The target is a Rapsyn myristoylation/linker region N-terminal domain-containing protein from Salmonidae.

Target sequence: MGQDQTKQQVEKGLKLYQANQTDKALHVWTKVLEKTSDPGGKFRVLGCLITAHSEMGKYKEMLKVKQRERESPCQIH

Starting nanobody (VHH), numbered sequentially along the chain: EVQLVESGGGLVQAGGFLRLSCELRGSTSSNNGWAWFRQAPGKEREFVAGMAAFILYNEFVKGRFTISRDNAKSTVYLQMSSLKPEDTAIYFCARGHVLIDFGYESARDYWGRGTQVTVSS

A model of the two together, with the target as the first chain:
């Protein structure tokens, strides 16, 4: 997935997110992350995914992360 | 008025190192990310490194460049080592919200004027 298509799909996800269609936005952004060859687009979509998950349920996600840390902690570099 | 001011560019031999700085002057209360881009003559602007809640590097520079920041000085840095002639470009810093178009020309991003880096063989 090239730079132009990456930009288009990231923006599609943003419009969905702003319209409260969060599950659809996450799906679009996850596909971008999997397919993009554009590192700038990768930076943007990771930022979108992290921010969206944080907003959806910080308490619920915090509890899930604590459970995962006891079993198999996840780290981002 | 918001202004980004890059500095630290120059001429260096291959294998050398430089440290770029970018100072934010003004207020951008909604912004939470920094990025470095570069543009060589006749080429499109390309992402080099970004910093938000996470750090990401272009694979071409990974292991040679390090992005860092000093929040007290409202400044982002790019430490460049093992420089190659291919790294020759104008380097731009950008400040923006991570949910907006870094690397795409967006009115919501702030961009510096750039600093020239020239690596001779």
């Amino acid at each position: 997935m090239g730079q132009d298509q990456t930009k288009q799909q990231v923006e599609k996800g943003l419009k969905l997110y702003q319209a409260n269609q969060t599950d659809k936005a996450l799906h679009v952004w996850t596909k971008v992350l999997e397919k993009t060859s554009d590192p700038g687009g990768k930076f943007r979509v990771l930022g979108c995914l992290i921010t969206a998950h944080s907003e959806m349920g910080k308490y619920k996600e915090m509890l899930k992360v604590k459970q995962r840390e006891r079993e198999s902690p996840c780290q981002i570099h | 008025e918001v202004q980004l001011v890059e500095s630290g560019g120059g001429l260096v031999q291959a294998g050398g190192f430089l440290r770029l700085s970018c100072e934010l002057r003004g207020s951008t209360s909604s912004n939470n990310g920094w990025a470095w881009f570069r543009q060589a003559p006749g080429k499109e602007r390309e992402f080099v490194a970004g910093m938000a809640a996470f750090i990401l590097y272009n694979e071409f520079v990974k292991g040679r460049f390090t992005i860092s920041r000093d929040n007290a000085k409202s400044t982002v840095y790019l430490q460049m080592s093992s420089l190659k002639p291919e790294d020759t470009a104008i380097y731009f810093c950008a400040r923006g919200h991570v949910l907006i178009d870094f690397g795409y020309e967006s009115a919501r991003d702030y961009w510096g004027r750039g600093t020239q880096v020239t690596v001779s063989s």

All structures and binding effects here come from computation, not from measurement.

## Design 1: positions 32, 53, 96 and 107

N32R in CDR1, A53S in CDR2, and G96I and A107L in CDR3 are together predicted to improve binding over the start. None of the old residues holds a contact. Now I96 rests against target F43, S53 grazes target I50 and L107 grazes target L14, while R32 stays free.

The pose shifts, adding hydrogen bonds from the H97 backbone to target R44 and between the backbones of V98 and target C48. Binder F102 also gains target Q18. Covering the nonpolar F43 ring plausibly helps, but no edit is isolated. All four carry forward as the running best.

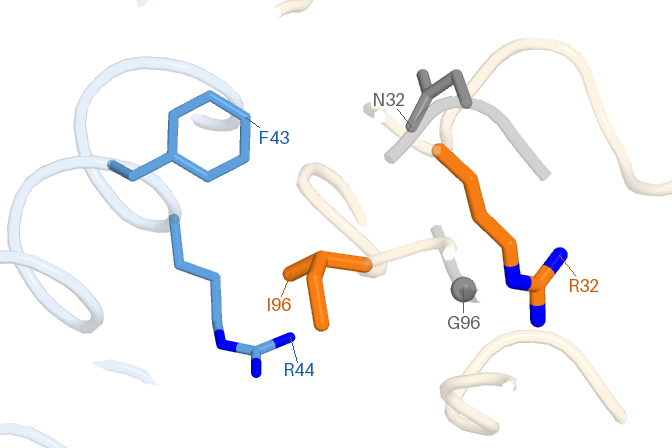
G96I and N32R are shown with target F43 and R44, with old side chains gray, new ones orange and target residues blue. Here and below, any dashes link polar atoms that lie close in one sampled model; some don't hold up in repeat predictions, and the text doesn't count them.

## Design 2: positions 35, 50, 54 and 102

A35L, G50S, F54Y and F102Y rank far lower than the running best, with no reliable pose. Before editing, CDR2's F54 lies against target F43, L46, G47 and I50, a nonpolar patch that may suit a tyrosine hydroxyl poorly. Binder G50 skims F43, F102 meets target Y17 and Q18, and A35 has no lasting contact.

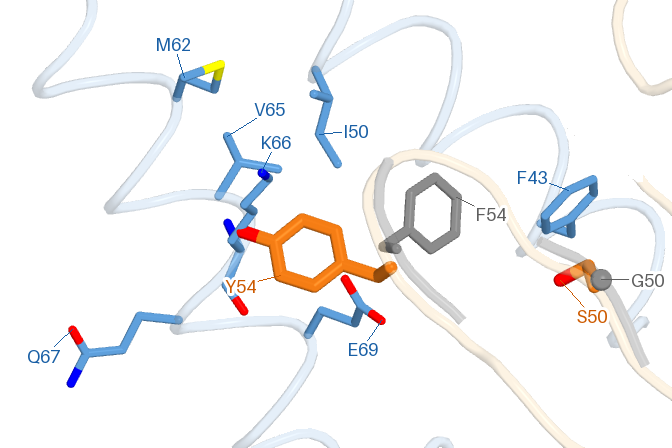
F54Y and G50S are laid onto the earlier pose, with target F43 and I50.

## Design 3: positions 33, 52 and 54

G33F, A52I and F54Q are computed to be strongly unfavorable, and the complex cannot be placed with confidence. Binder G33 in CDR1 and A52 and F54 in CDR2 all border target F43 in the running best. Enlarging the small residues could crowd that ring, while glutamine brings a polar amide to a hydrophobic surface.

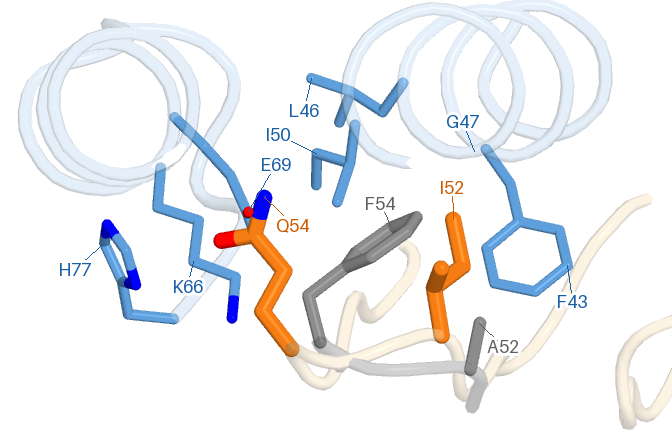
F54Q and A52I are overlaid on the earlier pose, with target F43, L46, G47 and I50.

## Design 4: positions 53, 55, 99 and 109

S53A, I55V, L99Q and D109A come out far behind in the prediction, without a trustworthy pose. Alanine cannot keep the salt bridge from CDR3's D109 to target R44, which is one plausible cost. The other old residues do less: L99 brushes target Y17 and T51, S53 brushes target I50, and I55 has no stable partner.

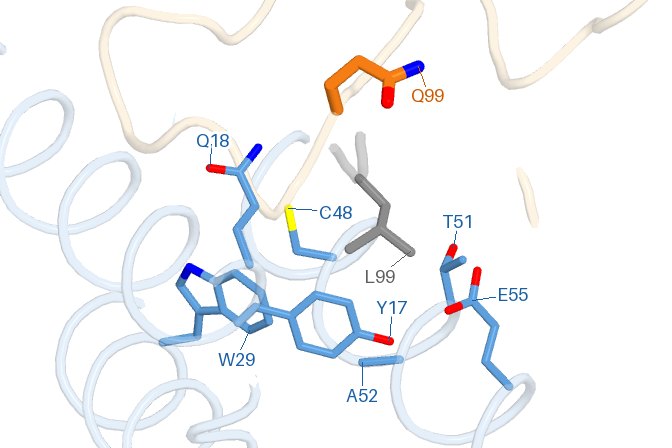
L99Q is placed on the earlier pose, with target Y17, T51 and A52.

## Design 5: positions 57, 98 and 101

Y57N, V98L and D101S are predicted to be neutral. In CDR3, L98 keeps valine's contacts with target F43 and G47 and adds R44, but loses the backbone bond to C48. Previously unengaged positions find hydrogen bonds, S101 to target E55 and N57 to the target Q75 backbone.

Binder I55 also bonds to the target H77 backbone, L99 gains target A52, and F102 loses target Q18. Extra hydrogen bonds bring no net benefit here, and the edits are not kept.

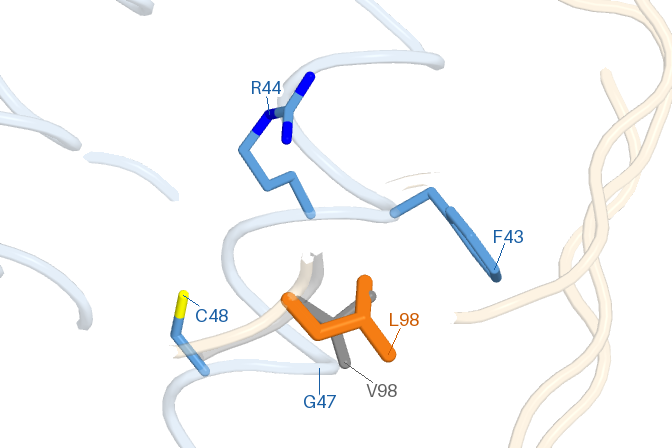
V98L is shown with target F43, R44, G47 and C48.

## Design 6: positions 96, 99, 107 and 109

The CDR3 edits I96T, L99I, L107M and D109G are predicted to impair binding. The smaller, more polar T96 only skims target F43, M107 leaves target L14, and G109 gives up the salt bridge to target R44. Although I99 settles against target T51, the pose shifts and the backbone bonds of H97 and V98 disappear. The loop appears to have lost its anchoring.

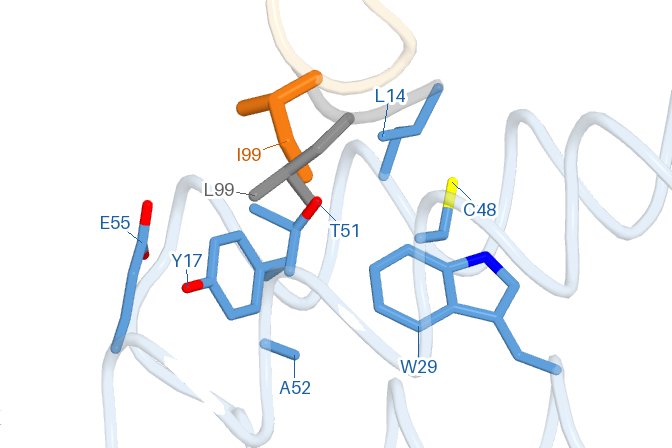
L99I is shown with target Y17, T51 and A52.

## Design 7: positions 54, 55, 56 and 107

F54I, I55L, L56V and L107T rank far lower, leaving the binding mode unresolved. In the running best, CDR2 covers target F43 with both F54 and L56, and L56 also meets target K42. The smaller, β-branched replacements remain hydrophobic, so shape and reach may matter too. The old I55 and L107 make little or no contact.

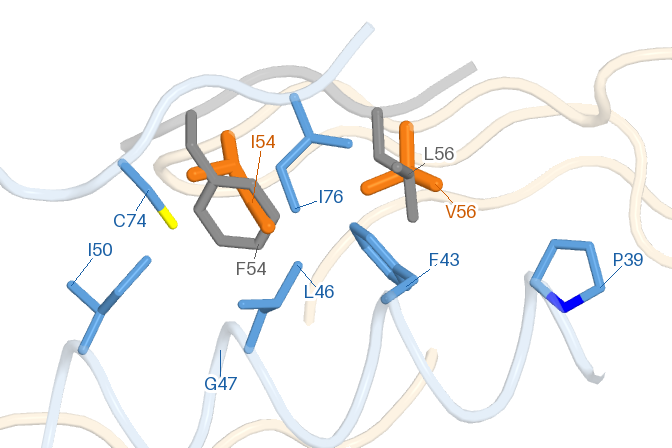
F54I and L56V are shown with target F43, L46, G47 and I50.

## Design 8: positions 33, 53 and 54

G33I, S53T and F54A are predicted to be highly deleterious, and no credible pose emerges. Alanine removes the ring that spans the target from F43 to I50. Binder G33 and S53 only graze F43 and I50, respectively, and their larger replacements evidently do not compensate.

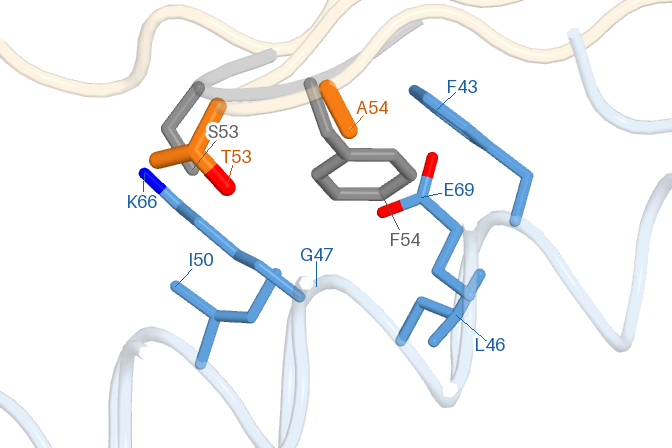
F54A and S53T are laid onto the earlier pose, with target F43, L46, G47 and I50.

## Design 9: positions 54 and 100

F54L and I100L come out far behind in the prediction, with an uncertain pose. Both edits preserve hydrophobicity, but leucine lacks F54's flat face for the target's F43 patch, and it branches differently from CDR3's I100, which rests on target L14. Either change of shape could be responsible.

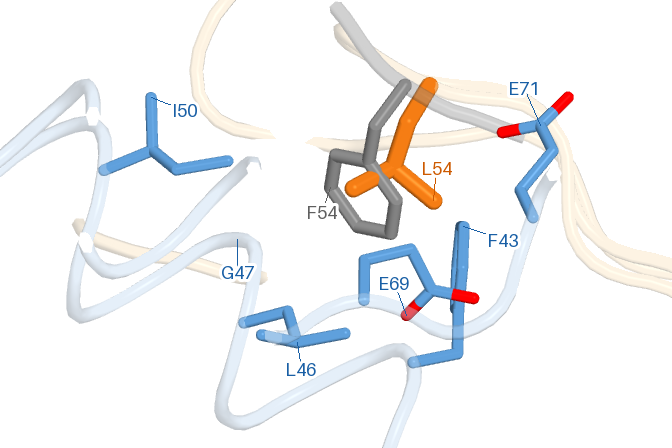
F54L is shown with target F43, L46, G47 and I50.

## Design 10: positions 58, 96 and 100

N58R, I96V and I100E are computed to be unfavorable. In CDR2, R58 makes fuller contact with target P39 than asparagine does, and V96 still reaches target F43. The visible loss is at binder position 100, where glutamate no longer meets target L14. A charge is a poor partner for leucine, making this the likeliest cost.

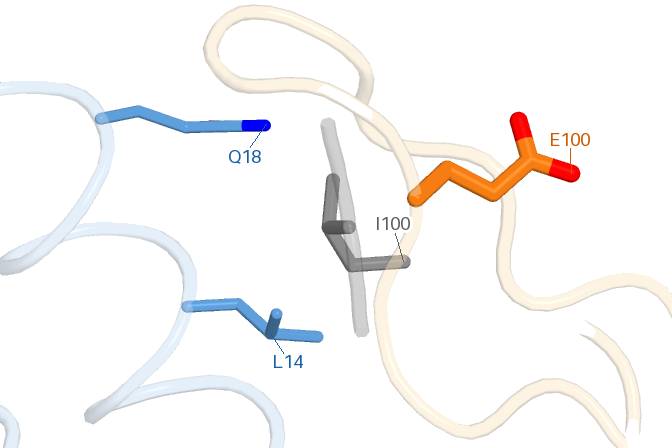
I100E is shown with target L14 and Q18.

## Design 11: positions 50, 53, 58 and 100

G50A, S53E, N58G and I100L rank far lower and yield no dependable pose. The old CDR2 residues lightly touch target F43, I50 and P39, respectively, while I100 lies on target L14. Added bulk near F43 or a charge near I50 could interfere. I100L recurs here without F54L, so design 9 cannot be blamed on F54L alone with any certainty.

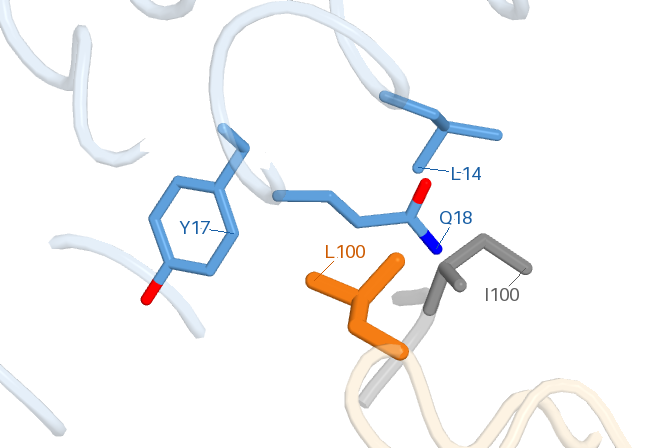
I100L is overlaid on the earlier pose, with target L14, Y17 and Q18.

## Design 12: positions 35, 56 and 102

A35F, L56V and F102H are predicted to impair binding. CDR1's F35 newly reaches target F43 and R44, while V56 keeps F43 but loses target K42. H102 retains target Y17 and trades Q18 for a hydrogen bond to N20.

The pose shifts, bringing the binder's R45 backbone to target Q3, L107 to target K15 and D109 into a salt bridge with target K7. However, I96 loses F43, suggesting that the new ring displaces useful packing.

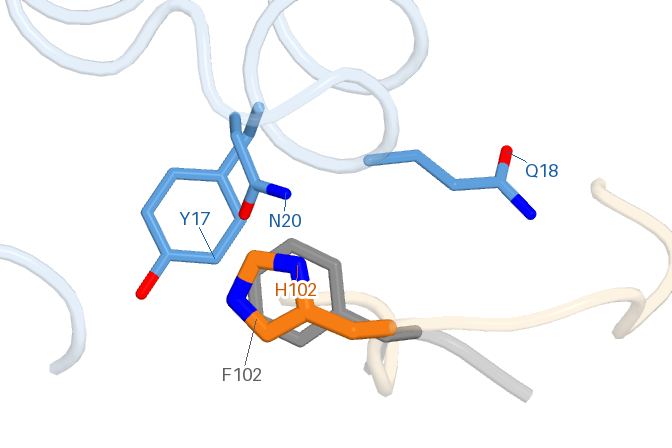
F102H is shown with target Y17, Q18 and N20.

## Design 13: positions 35, 56 and 109

A35I, L56W and D109Y are computed to be strongly unfavorable, and the pose becomes unreliable. Tyrosine cannot replace D109's charge pairing with target R44, and tryptophan may be too large for L56's place against target K42 and F43. The old A35 has no persistent contact to lose.

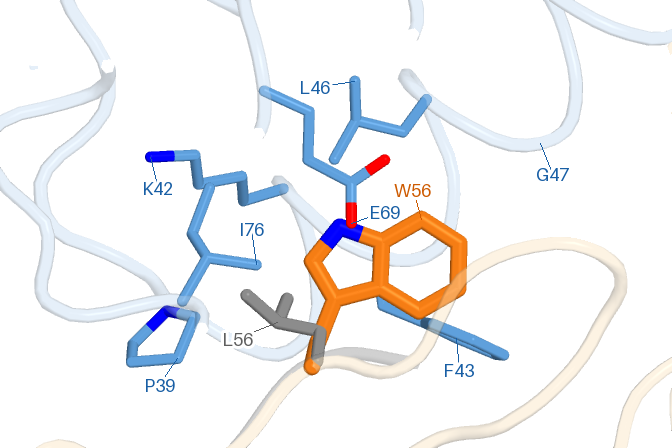
L56W is placed on the earlier pose, with target P39, K42 and F43.

## Design 14: positions 33, 52 and 97

G33A, A52L and H97V come out ahead in the prediction. In CDR1, A33's methyl group firms up a slight contact with target F43. In CDR2, L52 moves from F43 to target G47, whose lack of a side chain leaves room on the helix. In CDR3, V97 keeps the backbone bond to target R44 and adds contact with target L14.

Binder L99 gains target A52, while V98 loses its backbone bond to target C48 and F102 loses target Q18. Closer nonpolar packing seems to outweigh those losses. All three edits join the running best.

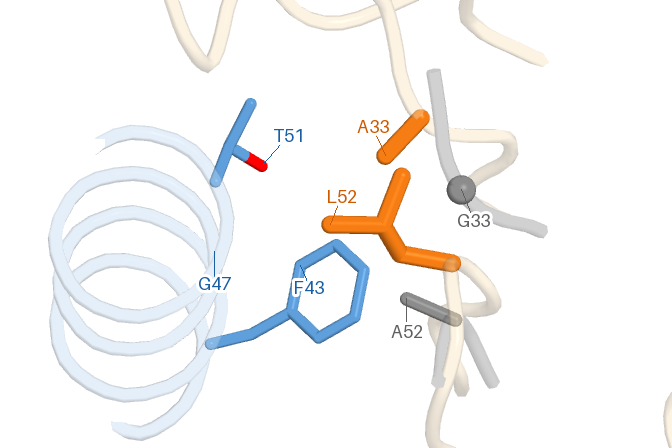
A52L and G33A are shown with target F43, G47 and T51.

## Design 15: positions 52 and 54

L52N and F54R are predicted to be highly deleterious. N52 only skims target F43 and G47, and R54 keeps just target I50 from the patch that phenylalanine covers. Framework F37 gains target G40, but L99 loses target A52. Polar and charged groups appear ill suited to this hydrophobic helix face.

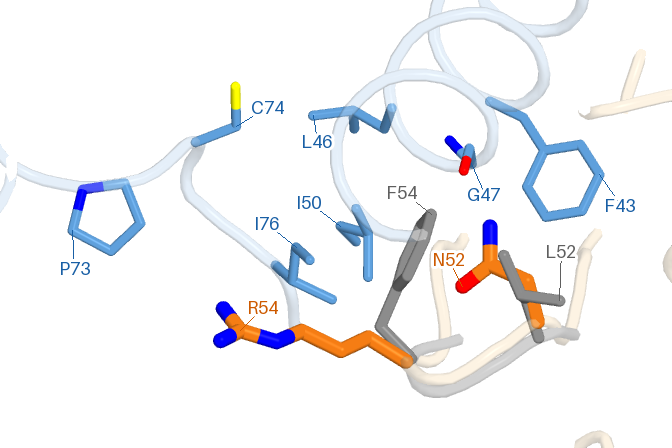
F54R and L52N are shown with target F43, L46, G47 and I50.

## Design 16: positions 53, 97, 99 and 102

S53R, V97R, L99P and F102S rank far lower. R53 gains a hydrogen bond to target S54, and R97 keeps the backbone bond to target R44 but loses L14. P99 exchanges target Y17, T51, A52 and E55 for L14, W29 and C48. S102 loses target N20, and L52 leaves target G47. Proline's constrained backbone may reshape CDR3, though the other edits could contribute.

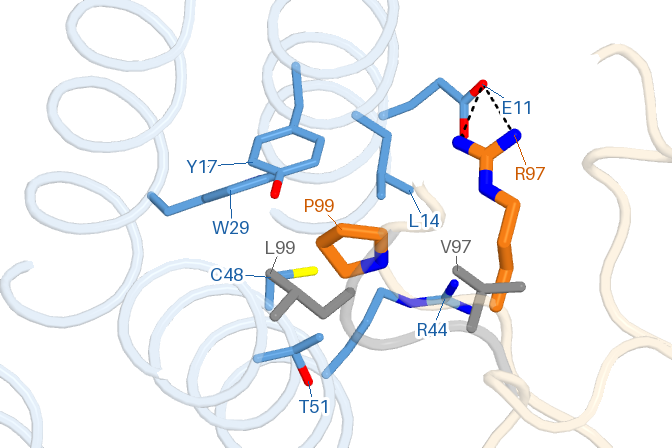
L99P and V97R are shown with target L14, W29, R44 and C48.

## Design 17: positions 52, 54 and 58

L52P, F54I and N58D are predicted to impair binding severely, with no convincing placement on the target. These CDR2 edits replace both L52 and F54, which cover the helix around target G47, and put a charge where N58 grazes target P39. Proline could also distort the loop.

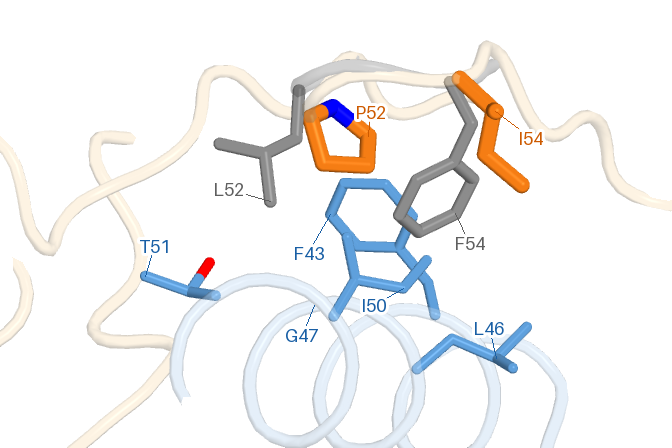
F54I and L52P are laid onto the earlier pose, with target F43, G47 and I50.

## Design 18: positions 52, 54 and 99

L52I, F54H and L99P come out far behind in the prediction. I52 touches target F43 as well as G47, but H54 merely brushes target I50 and S54, so a smaller, polar ring seems a poor substitute. P99 again leaves leucine's site, now for target V10, L14, R44 and C48.

The pose shifts: framework F37 takes over target P39 and G40 from binder F47, A35 gains target F43, and L56 loses target K42.

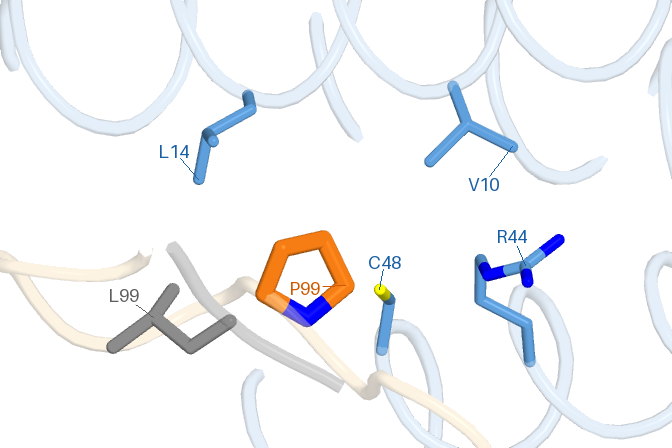
L99P is shown with the old binder laid onto the new pose, alongside target V10, L14, R44 and C48.

## Design 19: positions 106 and 107

The CDR3 edits S106E and L107A are computed to be favorable. Neither serine nor glutamate at 106 holds a target contact, and A107 gives up leucine's contacts with target L14 and K15. The contacts do not explain the gain. Both edits are kept, restoring the starting alanine at 107.

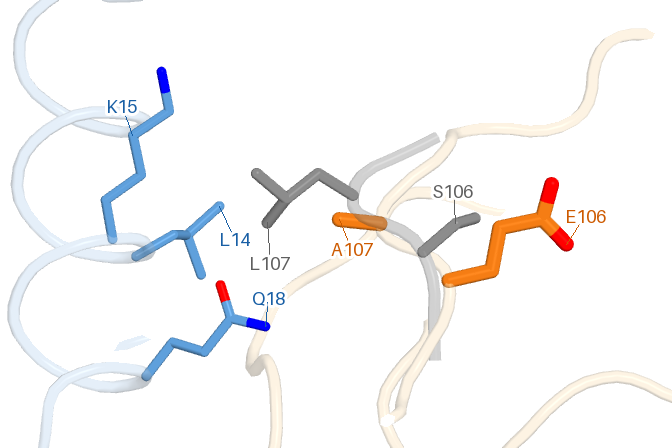
L107A and S106E are shown with target L14, K15 and Q18.

## What the predictions favor

Design 19 is the best overall and ranks far higher than the start, with a confidently predicted interface. Its net edits are N32R, G33A, A52L, A53S, G96I, H97V and S106E.

Final sequence: EVQLVESGGGLVQAGGFLRLSCELRGSTSSNRAWAWFRQAPGKEREFVAGMLSFILYNEFVKGRFTISRDNAKSTVYLQMSSLKPEDTAIYFCARIVVLIDFGYEEARDYWGRGTQVTVSS

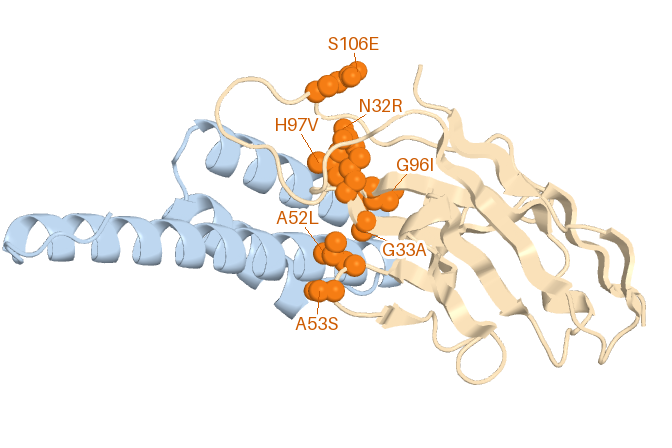
The whole final complex is shown with the target pale blue, the binder pale orange and side chains that differ from the start as orange spheres.

The predictions favor hydrophobic coverage of the target helix around F43 and G47. Binder F54 spans F43 through I50, supported by a small A33, L52, L56 and framework F47, which also covers target P39 and G40. Every design replacing F54 ranks far lower, though each carries other edits too.

In CDR3, they favor aliphatic residues from 96 to 100: I96 against target R44, V97 and I100 against L14, V98 against G47, C48 and T51, and L99 against Y17, T51 and A52. Target R44 supplies the polar anchor, pairing with an acidic D109 and the V97 backbone.

On the evidence of these combined edits, avoid polar or charged residues at binder positions 52, 54 and 100, bulk at 33 and 35, replacement of G50, proline at 99 and loss of the charge at 109. The predictions favor a close nonpolar fit over additional hydrogen bonds at the edges.